Student: The target is the Ben and cat operon transcriptional regulator from Blautia, a protein that controls genes by binding DNA. The sequence used may be only one domain of it. The binder is a nanobody, and residues are numbered sequentially along each chain.
Target sequence: MDLKQLQYFVACAQTGSFSDATKVLYSTQPSVSKVIKSLEDTLGMQLFERLPRGIRLTVQGQKVYHYACRITNEIDVLENMASRRLLTVKYKL
Starting nanobody: QVQLQESGGGLVQAGGSLRLSCTYSGQTFSITALGWFRQAPGKERETVATIYSIFSYTQYADAVKGRFTISRDNAKDTVYLEMNSLKPEDTAVYYCASFEIVGGGIYYRNWGQGTQVTVSS

The predicted pose of the binder on its target:
Amino acid sequence: MDLKQLQYFVACAQTGSFSDATKVLYSTQPSVSKVIKSLEDTLGMQLFERLPRGIRLTVQGQKVYHYACRITNEIDVLENMASRRLLTVKYKL
Amino acid sequence: QVQLQESGGGLVQAGGSLRLSCTYSGQTFSITALGWFRQAPGKERETVATIYSIFSYTQYADAVKGRFTISRDNAKDTVYLEMNSLKPEDTAVYYCASFEIVGGGIYYRNWGQGTQVTVSS
Repeated sequence: MDLKQLQYFVACAQTGSFSDATKVLYSTQPSVSKVIKSLEDTLGMQLFERLPRGIRLTVQGQKVYHYACRITNEIDVLENMASRRLLTVKYKL
Repeated sequence: QVQLQESGGGLVQAGGSLRLSCTYSGQTFSITALGWFRQAPGKERETVATIYSIFSYTQYADAVKGRFTISRDNAKDTVYLEMNSLKPEDTAVYYCASFEIVGGGIYYRNWGQGTQVTVSS
């Protein structure tokens, strides 16, 4: 399980379809589908169910989504902290 | 449930600028995206701009691309719409919206009360 898989999962959940997630991820639908399947295989659970138009989180998917959002948000905070420090050092030098 | 409150609307001359603000409160984990919509008299409500929680990915209606900017400040629980190069056609009530996943995995859209923007010739 890795950060890419979690980011892809969150993007799919938030956009409501694999197709729309490609726009957010700058990816392709086959790649998005493959990454989601790999995450489901790793966790041993189905995270989405297919609808006539798009997807919906399963019961298990909703639980994983709660943690996935926290993880991706904390990584975003950490990256912003690093970027600010790098810019500060760069300007001082 | 998310509560939304818009502010910053008003009267402005064509070519002018305004900044709309929308504060949101409640369950932040339910929010998948935040957006601005507008409704001109006699017209249907239309999407103006959307910002997704993941990567802060933004989308814009064609009519506002290059003129309007949506942004989000998580420290202040606020989403903004910076409107530049305003045209009389931009006159509308502007609504903040939250896009949410709620219990049962159901997608839900919630609305603010709206703020009037009037662009005079």
What does the site look like?

Tutor: It is mostly helical. One part of the target runs from Gln7 through Val10, Ala11, Ala13, Gln14 and Thr15, with Lys23, Val24 and Leu25 nearby. Another includes Gln62, Tyr65, His66, Cys69 and Thr72, and strand residues Arg56 and Leu57 lie at the edge. So there are greasy patches with polar groups among them.

In the starting model, the nanobody's CDR1 places Phe29 on His66 and Thr32 on Gln14. In CDR2, Tyr52 covers Gln14 and Thr15, Ile54 sits against Val10, Ala11 and Gln14, and Phe55 reaches Gln7, Val24 and Leu25. In CDR3, Ile101 meets Ala13, Leu57 and Tyr65, while Gly104 and Gly105 hydrogen-bond to Gln62 through their backbones. All of this, like every outcome we discuss, comes from a structure prediction model, not a measurement, and real binding may differ.

Student: Start with F29T + T32P + F99R, two mutations in CDR1 and one in CDR3. What happens?

Tutor: A large predicted gain, so all three are carried into the new parent sequence. Thr29 gives up the steady contact with His66, and Pro32 still rests on Gln14. The side chain of Arg99 now hydrogen-bonds to the backbone of Gln14, where Phe99 had no steady contact. The whole pose also shifts: Ser53 gains a hydrogen bond to Gln14, the Tyr57 side chain gains one to the backbone of Lys23, and Gly104 trades its bond to Gln62 for a backbone-to-backbone bond with Leu57. Arginine's polarity and charge plausibly suit the exposed backbone at Gln14, but the three mutations came together, so none can be given the credit.

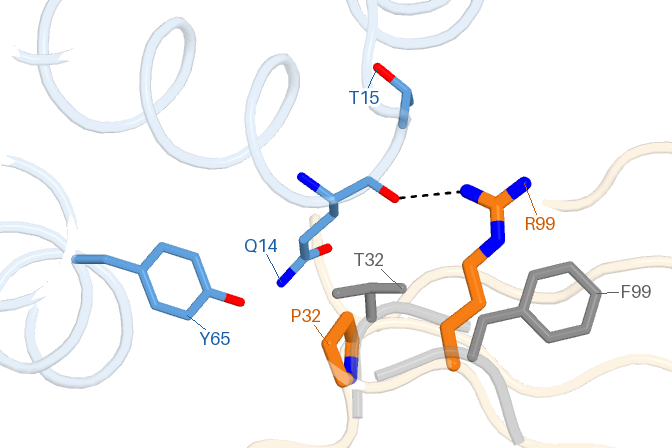
Close-up of T32P + F99R beside the target's Gln14, Thr15 and Tyr65, with old side chains gray, new ones orange and target residues blue. The close-ups each come from a single predicted structure, whose polar contacts are dashed; some don't hold up in repeat predictions, and the text doesn't count them.

Student: On that parent sequence, take G104D in CDR3. An acid is placed near a basic residue, Arg56. Does that help?

Tutor: No, predicted affinity is far lower, and Gly104 stays. The backbone bond with Leu57 disappears, and Asp104 only grazes the target's Arg56. Tyr57 also loses its bond to Lys23, although Ile101 regains Ala13. Perhaps there is little room here for anything larger than glycine, and the nearby opposite charge does not make up for it.

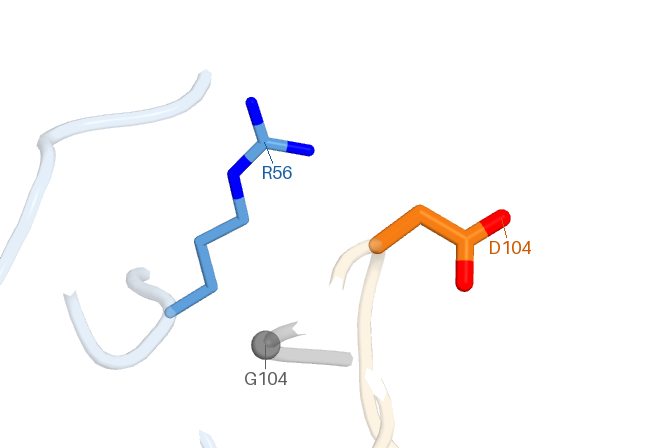
Close-up of G104D near the target's Arg56, with the old binder laid onto the new pose.

Student: What about I54F + Y57L + I106L, which swaps greasy or aromatic side chains in CDR2 and CDR3?

Tutor: This variant is computed to be strongly unfavorable, so the parent sequence is unchanged. Phe54 keeps Val10, Ala11, Gln14 and its backbone bond to Gln14, and adds Gln7 and Leu25, but loses Thr72. Leu57 holds only Val24, where Tyr57 also covered Lys23 and Tyr26 and bonded to the Lys23 backbone. Leu106 stays on Gln14 and adds Thr15. Leucine has no hydroxyl with which to replace tyrosine's hydrogen bond, which may be part of the cost, but the trial cannot separate the three mutations.

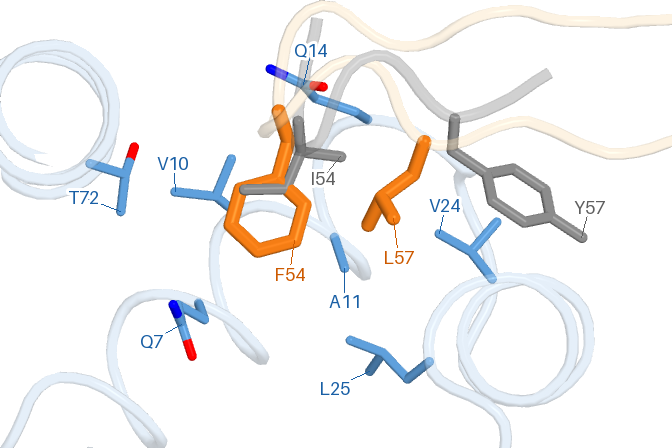
Close-up of I54F + Y57L with the target's Gln7, Val10, Ala11, Gln14, Val24, Leu25 and Thr72.

Student: Back to position 104, with a smaller, uncharged side chain: G104S?

Tutor: Again a large predicted loss, and glycine is kept. Ser104 has no steady contact with the target, the backbone bond with Leu57 is gone, and the pose shifts. As with aspartate, Tyr57 loses Lys23 while Ile101 gains Ala13. Since serine carries no charge, the shared problem may simply be having a side chain at all.

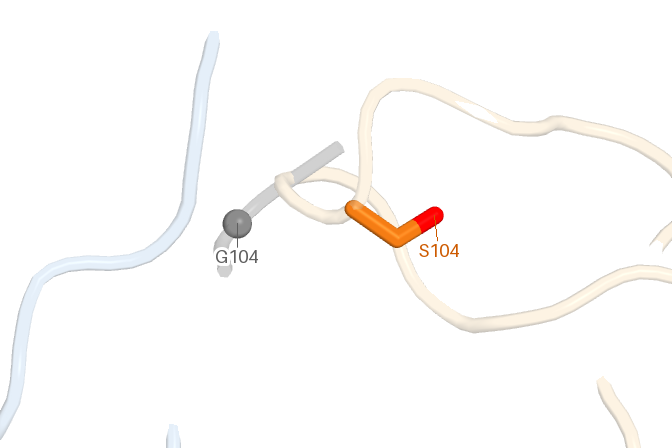
Close-up of G104S, with the old binder laid onto the new pose and no target residue near enough to be drawn.

Student: P32N changes one CDR1 residue from proline to a polar side chain. How does it do?

Tutor: Predicted affinity drops sharply, so Pro32 remains. Asn32 still sits on Gln14, so the direct contact does not explain the result. The changes are elsewhere: Tyr57 loses its bond to Lys23 and Ile106 comes away from Gln14, while Ile101 gains Ala13. Asparagine's greater polarity may suit this spot less well, but that is a tentative reading.

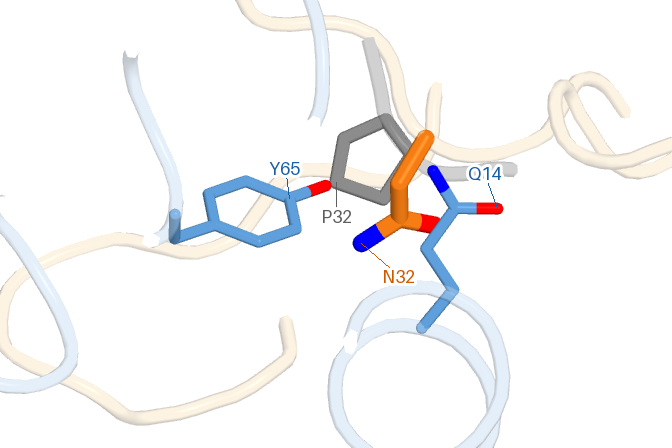
Close-up of P32N with the target's Gln14 and Tyr65.

Student: And S30T, also in CDR1, which adds just one methyl group?

Tutor: It is computed to be favorable, a plain gain, and Thr30 joins the parent sequence. Ser30 had no steady contact, whereas Thr30 rests against the target's Cys69. The extra methyl probably supplies that small greasy contact.

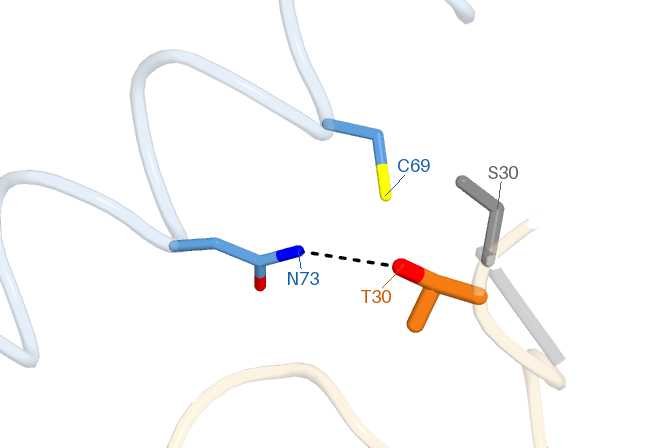
Close-up of S30T with the target's Cys69 and Asn73.

Student: With Thr30 in place, R99I replaces a charged CDR3 side chain with a greasy one. Better or worse?

Tutor: Worse: a plain predicted loss, and Arg99 is retained. Its hydrogen bond to the Gln14 backbone vanishes, and Ile99 hardly meets Gln14. Ile106 picks up Thr15. Isoleucine's side chain cannot hydrogen-bond, which probably accounts for at least part of the loss.

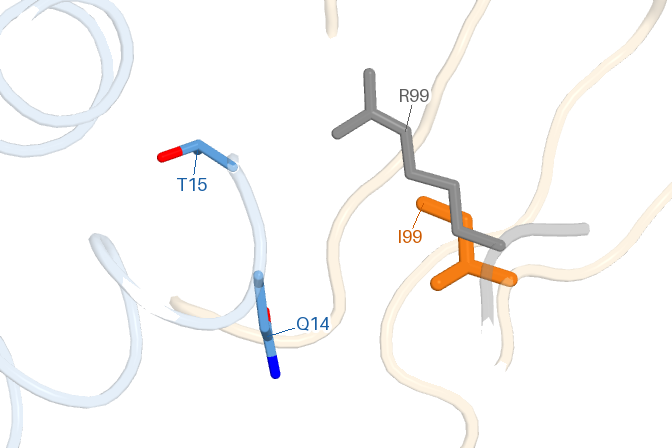
Close-up of R99I with the target's Gln14 and Thr15.

Student: P32N returns in a triple variant, P32N + F55N + Y57V. What now?

Tutor: Another large predicted loss; the parent sequence stands. The model settles on no reliable placement, so new contacts can't be read. What is at stake is clear from the parent: Pro32 on Gln14, Phe55 on Gln7 and Val24, and Tyr57 on Lys23, Val24 and Tyr26 with its bond to the Lys23 backbone. Swapping two aromatic side chains for smaller ones likely weakens this edge. P32N was also unfavorable alone, in the earlier parent, so the blame can't be divided.

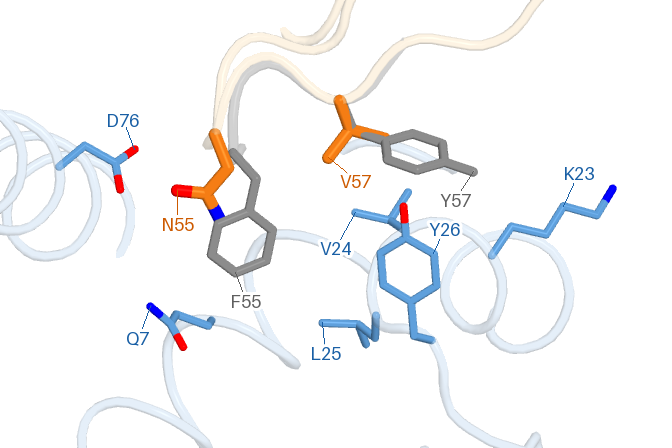
Close-up of F55N + Y57V, with the variant laid onto the parent's pose near the target's Gln7, Lys23, Val24, Leu25, Tyr26 and Asp76.

Student: Try I106L by itself, then. Does this CDR3 position care which greasy residue it has?

Tutor: Apparently not: predicted affinity is essentially unchanged, and Ile106 is kept. Leu106 stays on Gln14 and adds Thr15, while Ser53 bonds to Gln14 through its backbone instead of its side chain. The two residues are equal in size and equally greasy, which fits a neutral result. It also suggests that I106L was not the main problem in the earlier triple, though the parent was different then.

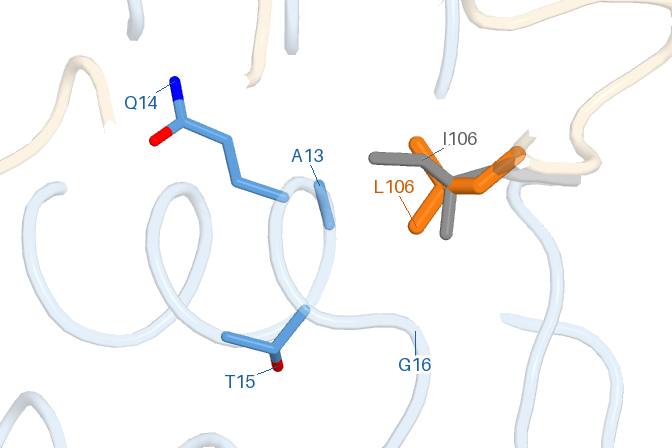
Close-up of I106L with the target's Ala13, Gln14, Thr15 and Gly16.

Student: Y52F + G104D + I106V combines a lost hydroxyl, an acid and a shorter greasy side chain. The outcome?

Tutor: Strongly unfavorable by prediction, with nothing carried forward. Phe52 keeps both Gln14 and Thr15. Asp104 loses the bond with Leu57 and only brushes Leu51 and Arg56, and Val106 is left with marginal contacts. Ser53 loses its bond to Gln14. Thr30 does gain contacts with Tyr65 and His66, including a backbone bond to Tyr65, but they don't rescue the variant. G104D was costly alone, so it probably contributes here; the other two shares remain unknown.

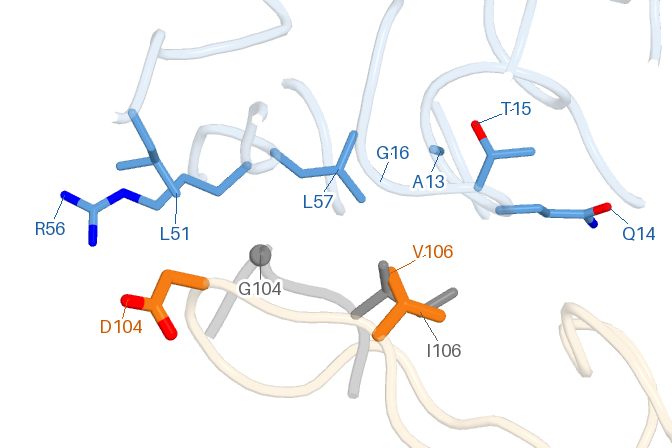
Close-up of G104D + I106V with the target's Ala13, Gln14, Thr15, Gly16, Leu51, Arg56 and Leu57.

Student: How about F55G + Y57F + R99G, which trims three contact residues?

Tutor: Predicted affinity is much lower, and the parent sequence holds. No dependable pose emerges, so only the parent's contacts can guide us. Glycine has no side chain to cover Gln7 and Val24 from position 55, or to bond to Gln14 from position 99, and Phe57 lacks the hydroxyl needed for the Lys23 bond. Those absences plausibly add up, but the effects are not separated.

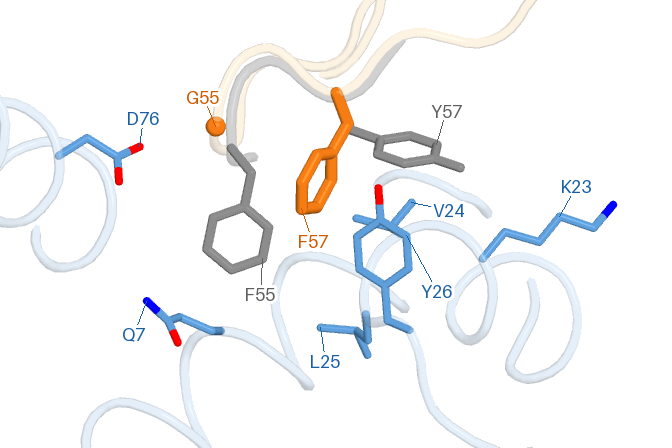
Close-up of F55G + Y57F, with the variant laid onto the parent's pose near the target's Gln7, Lys23, Val24, Leu25, Tyr26 and Asp76.

Student: T29P + Y52K + R99S touches all three CDRs. Where does it land?

Tutor: Far below the parent in predicted affinity, so it is dropped. Pro29 finds Arg70, where Thr29 had only grazed His66. Lys52 keeps Thr15 but loses Gln14, and Ser99 has no steady contact, so the Arg99 bond is gone. Phe55 gains Leu25. Serine is probably too short to replace arginine, and lysine lacks tyrosine's aromatic ring, but the individual costs are unresolved.

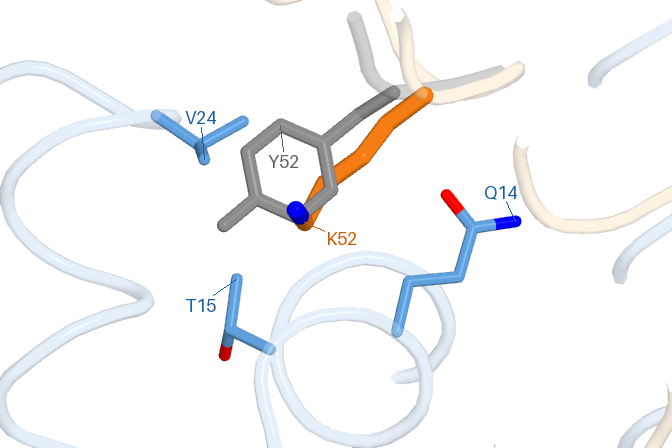
Close-up of Y52K with the target's Gln14, Thr15 and Val24.

Student: I101S is a single change in CDR3, from greasy to small and polar. Is it tolerated?

Tutor: No, it brings a large predicted loss, and Ile101 stays. In the parent it lies against the target's Leu57 and Tyr65; with serine, the model has no trustworthy pose. Serine is smaller and more polar, so it likely covers that greasy pair poorly.

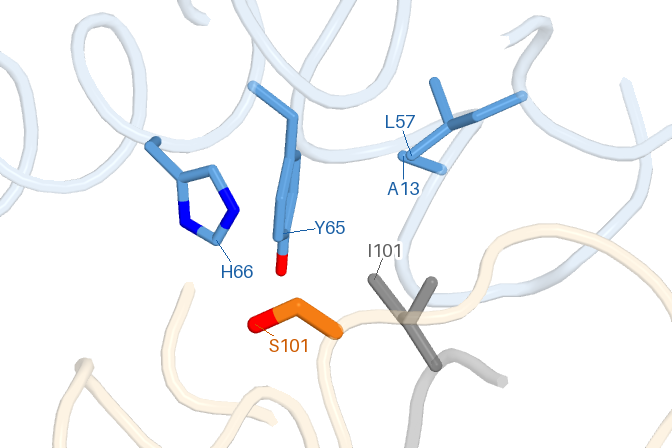
Close-up of I101S with the target's Ala13, Leu57, Tyr65 and His66.

Student: Next is S53N + F55D + R99M, two mutations in CDR2 and one in CDR3. What does the model say?

Tutor: A large predicted loss, leaving the parent sequence as it was. The placement is again unreliable. The parent's Ser53 and Arg99 both hydrogen-bond to Gln14, and Phe55 covers Gln7 and Val24. A charged aspartate seems ill suited to Phe55's partly greasy surroundings, and methionine lacks arginine's charge, but no single mutation can be blamed.

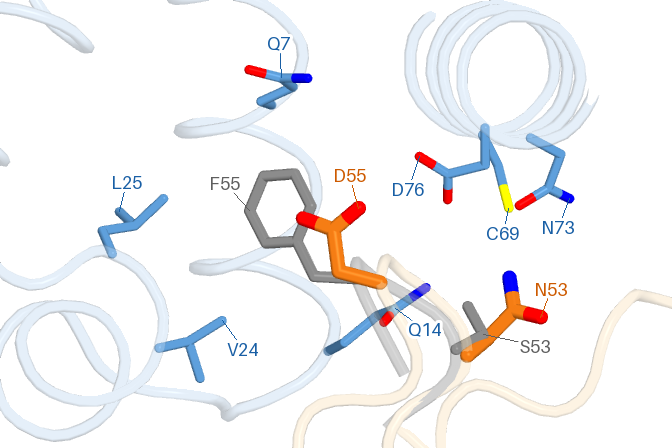
Close-up of S53N + F55D, with the variant laid onto the parent's pose near the target's Gln7, Gln14, Val24, Leu25, Cys69, Asn73 and Asp76.

Student: F55Y keeps the ring and adds a hydroxyl. Does the extra polar group pay off?

Tutor: It doesn't; predicted affinity is lower, a plain loss, and Phe55 is kept. Tyr55 holds Gln7 and Val24 and even gains a hydrogen bond to Gln7, while Ile54 loses Thr72. The contacts don't really explain the drop. One possibility is that the added polarity costs more than the new bond returns.

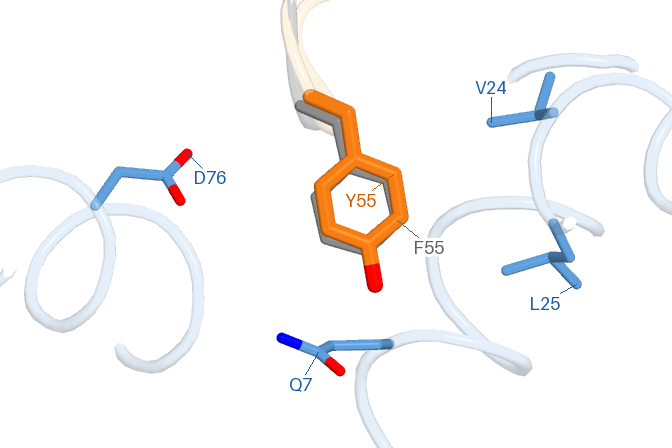
Close-up of F55Y with the target's Gln7, Val24, Leu25 and Asp76.

Student: And P32V + I54V + R99E, which includes a charge reversal?

Tutor: Computed to be strongly unfavorable, so none of it is adopted. No firm pose results. The parent's Ile54 touches Gln7, Val10, Ala11, Gln14 and Thr72, and valine is smaller, so it may fill that pocket less well. Glutamate also reverses the charge of Arg99. Either could matter, as could the loss of Pro32.

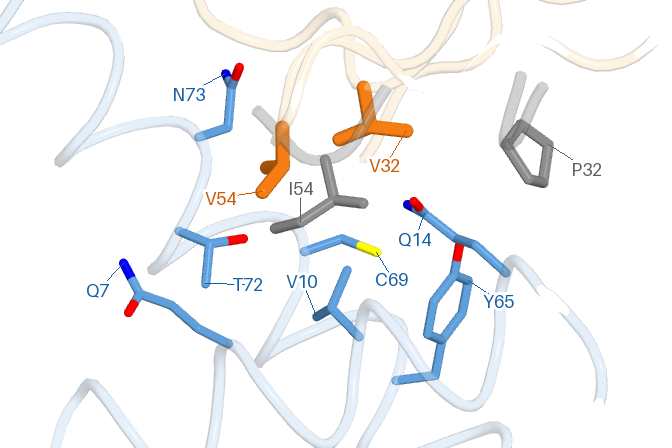
Close-up of P32V + I54V with the target's Gln7, Val10, Gln14, Tyr65, Cys69, Thr72 and Asn73.

Student: Which design is the overall best, then?

Tutor: The parent sequence as it now stands: the starting nanobody with F29T + S30T + T32P + F99R. Its predicted affinity is far higher than the start's, though confidence in the modelled interface is only moderate.
Final nanobody: QVQLQESGGGLVQAGGSLRLSCTYSGQTTTIPALGWFRQAPGKERETVATIYSIFSYTQYADAVKGRFTISRDNAKDTVYLEMNSLKPEDTAVYYCASREIVGGGIYYRNWGQGTQVTVSS

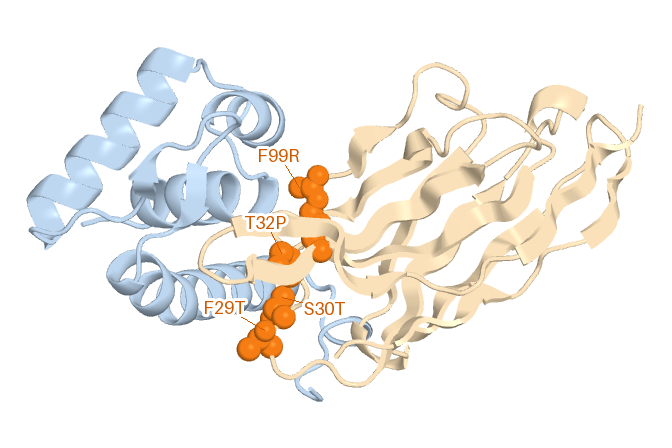
The whole final complex, with the target pale blue, the nanobody pale orange and the side chains that differ from the start shown as orange spheres.

Student: What does this target want from a binder?

Tutor: The predictions favor a greasy core with a few well-placed hydrogen bonds around Gln14. The clearest lessons come from single mutations. Position 104 favors glycine, whose backbone pairs with Leu57; both aspartate and serine are costly. Position 101 favors a greasy side chain against Leu57 and Tyr65, not serine. Position 55 favors phenylalanine over tyrosine, and position 32 proline over asparagine. Position 99 favors arginine, bonding to the Gln14 backbone, over isoleucine. Position 30 gains from threonine's methyl beside Cys69, and position 106 accepts isoleucine or leucine equally.

Other lessons are less certain, because the mutations came in groups. Tyr57 looks worth keeping for its ring and its bond to Lys23, Ile54 for its fit among Val10, Ala11 and Thr72, and Tyr52 and Ser53 for their contacts with Gln14. What to avoid, as far as the predictions go, is any side chain at 104, polar replacements at 55 and 101, and the loss of arginine at 99.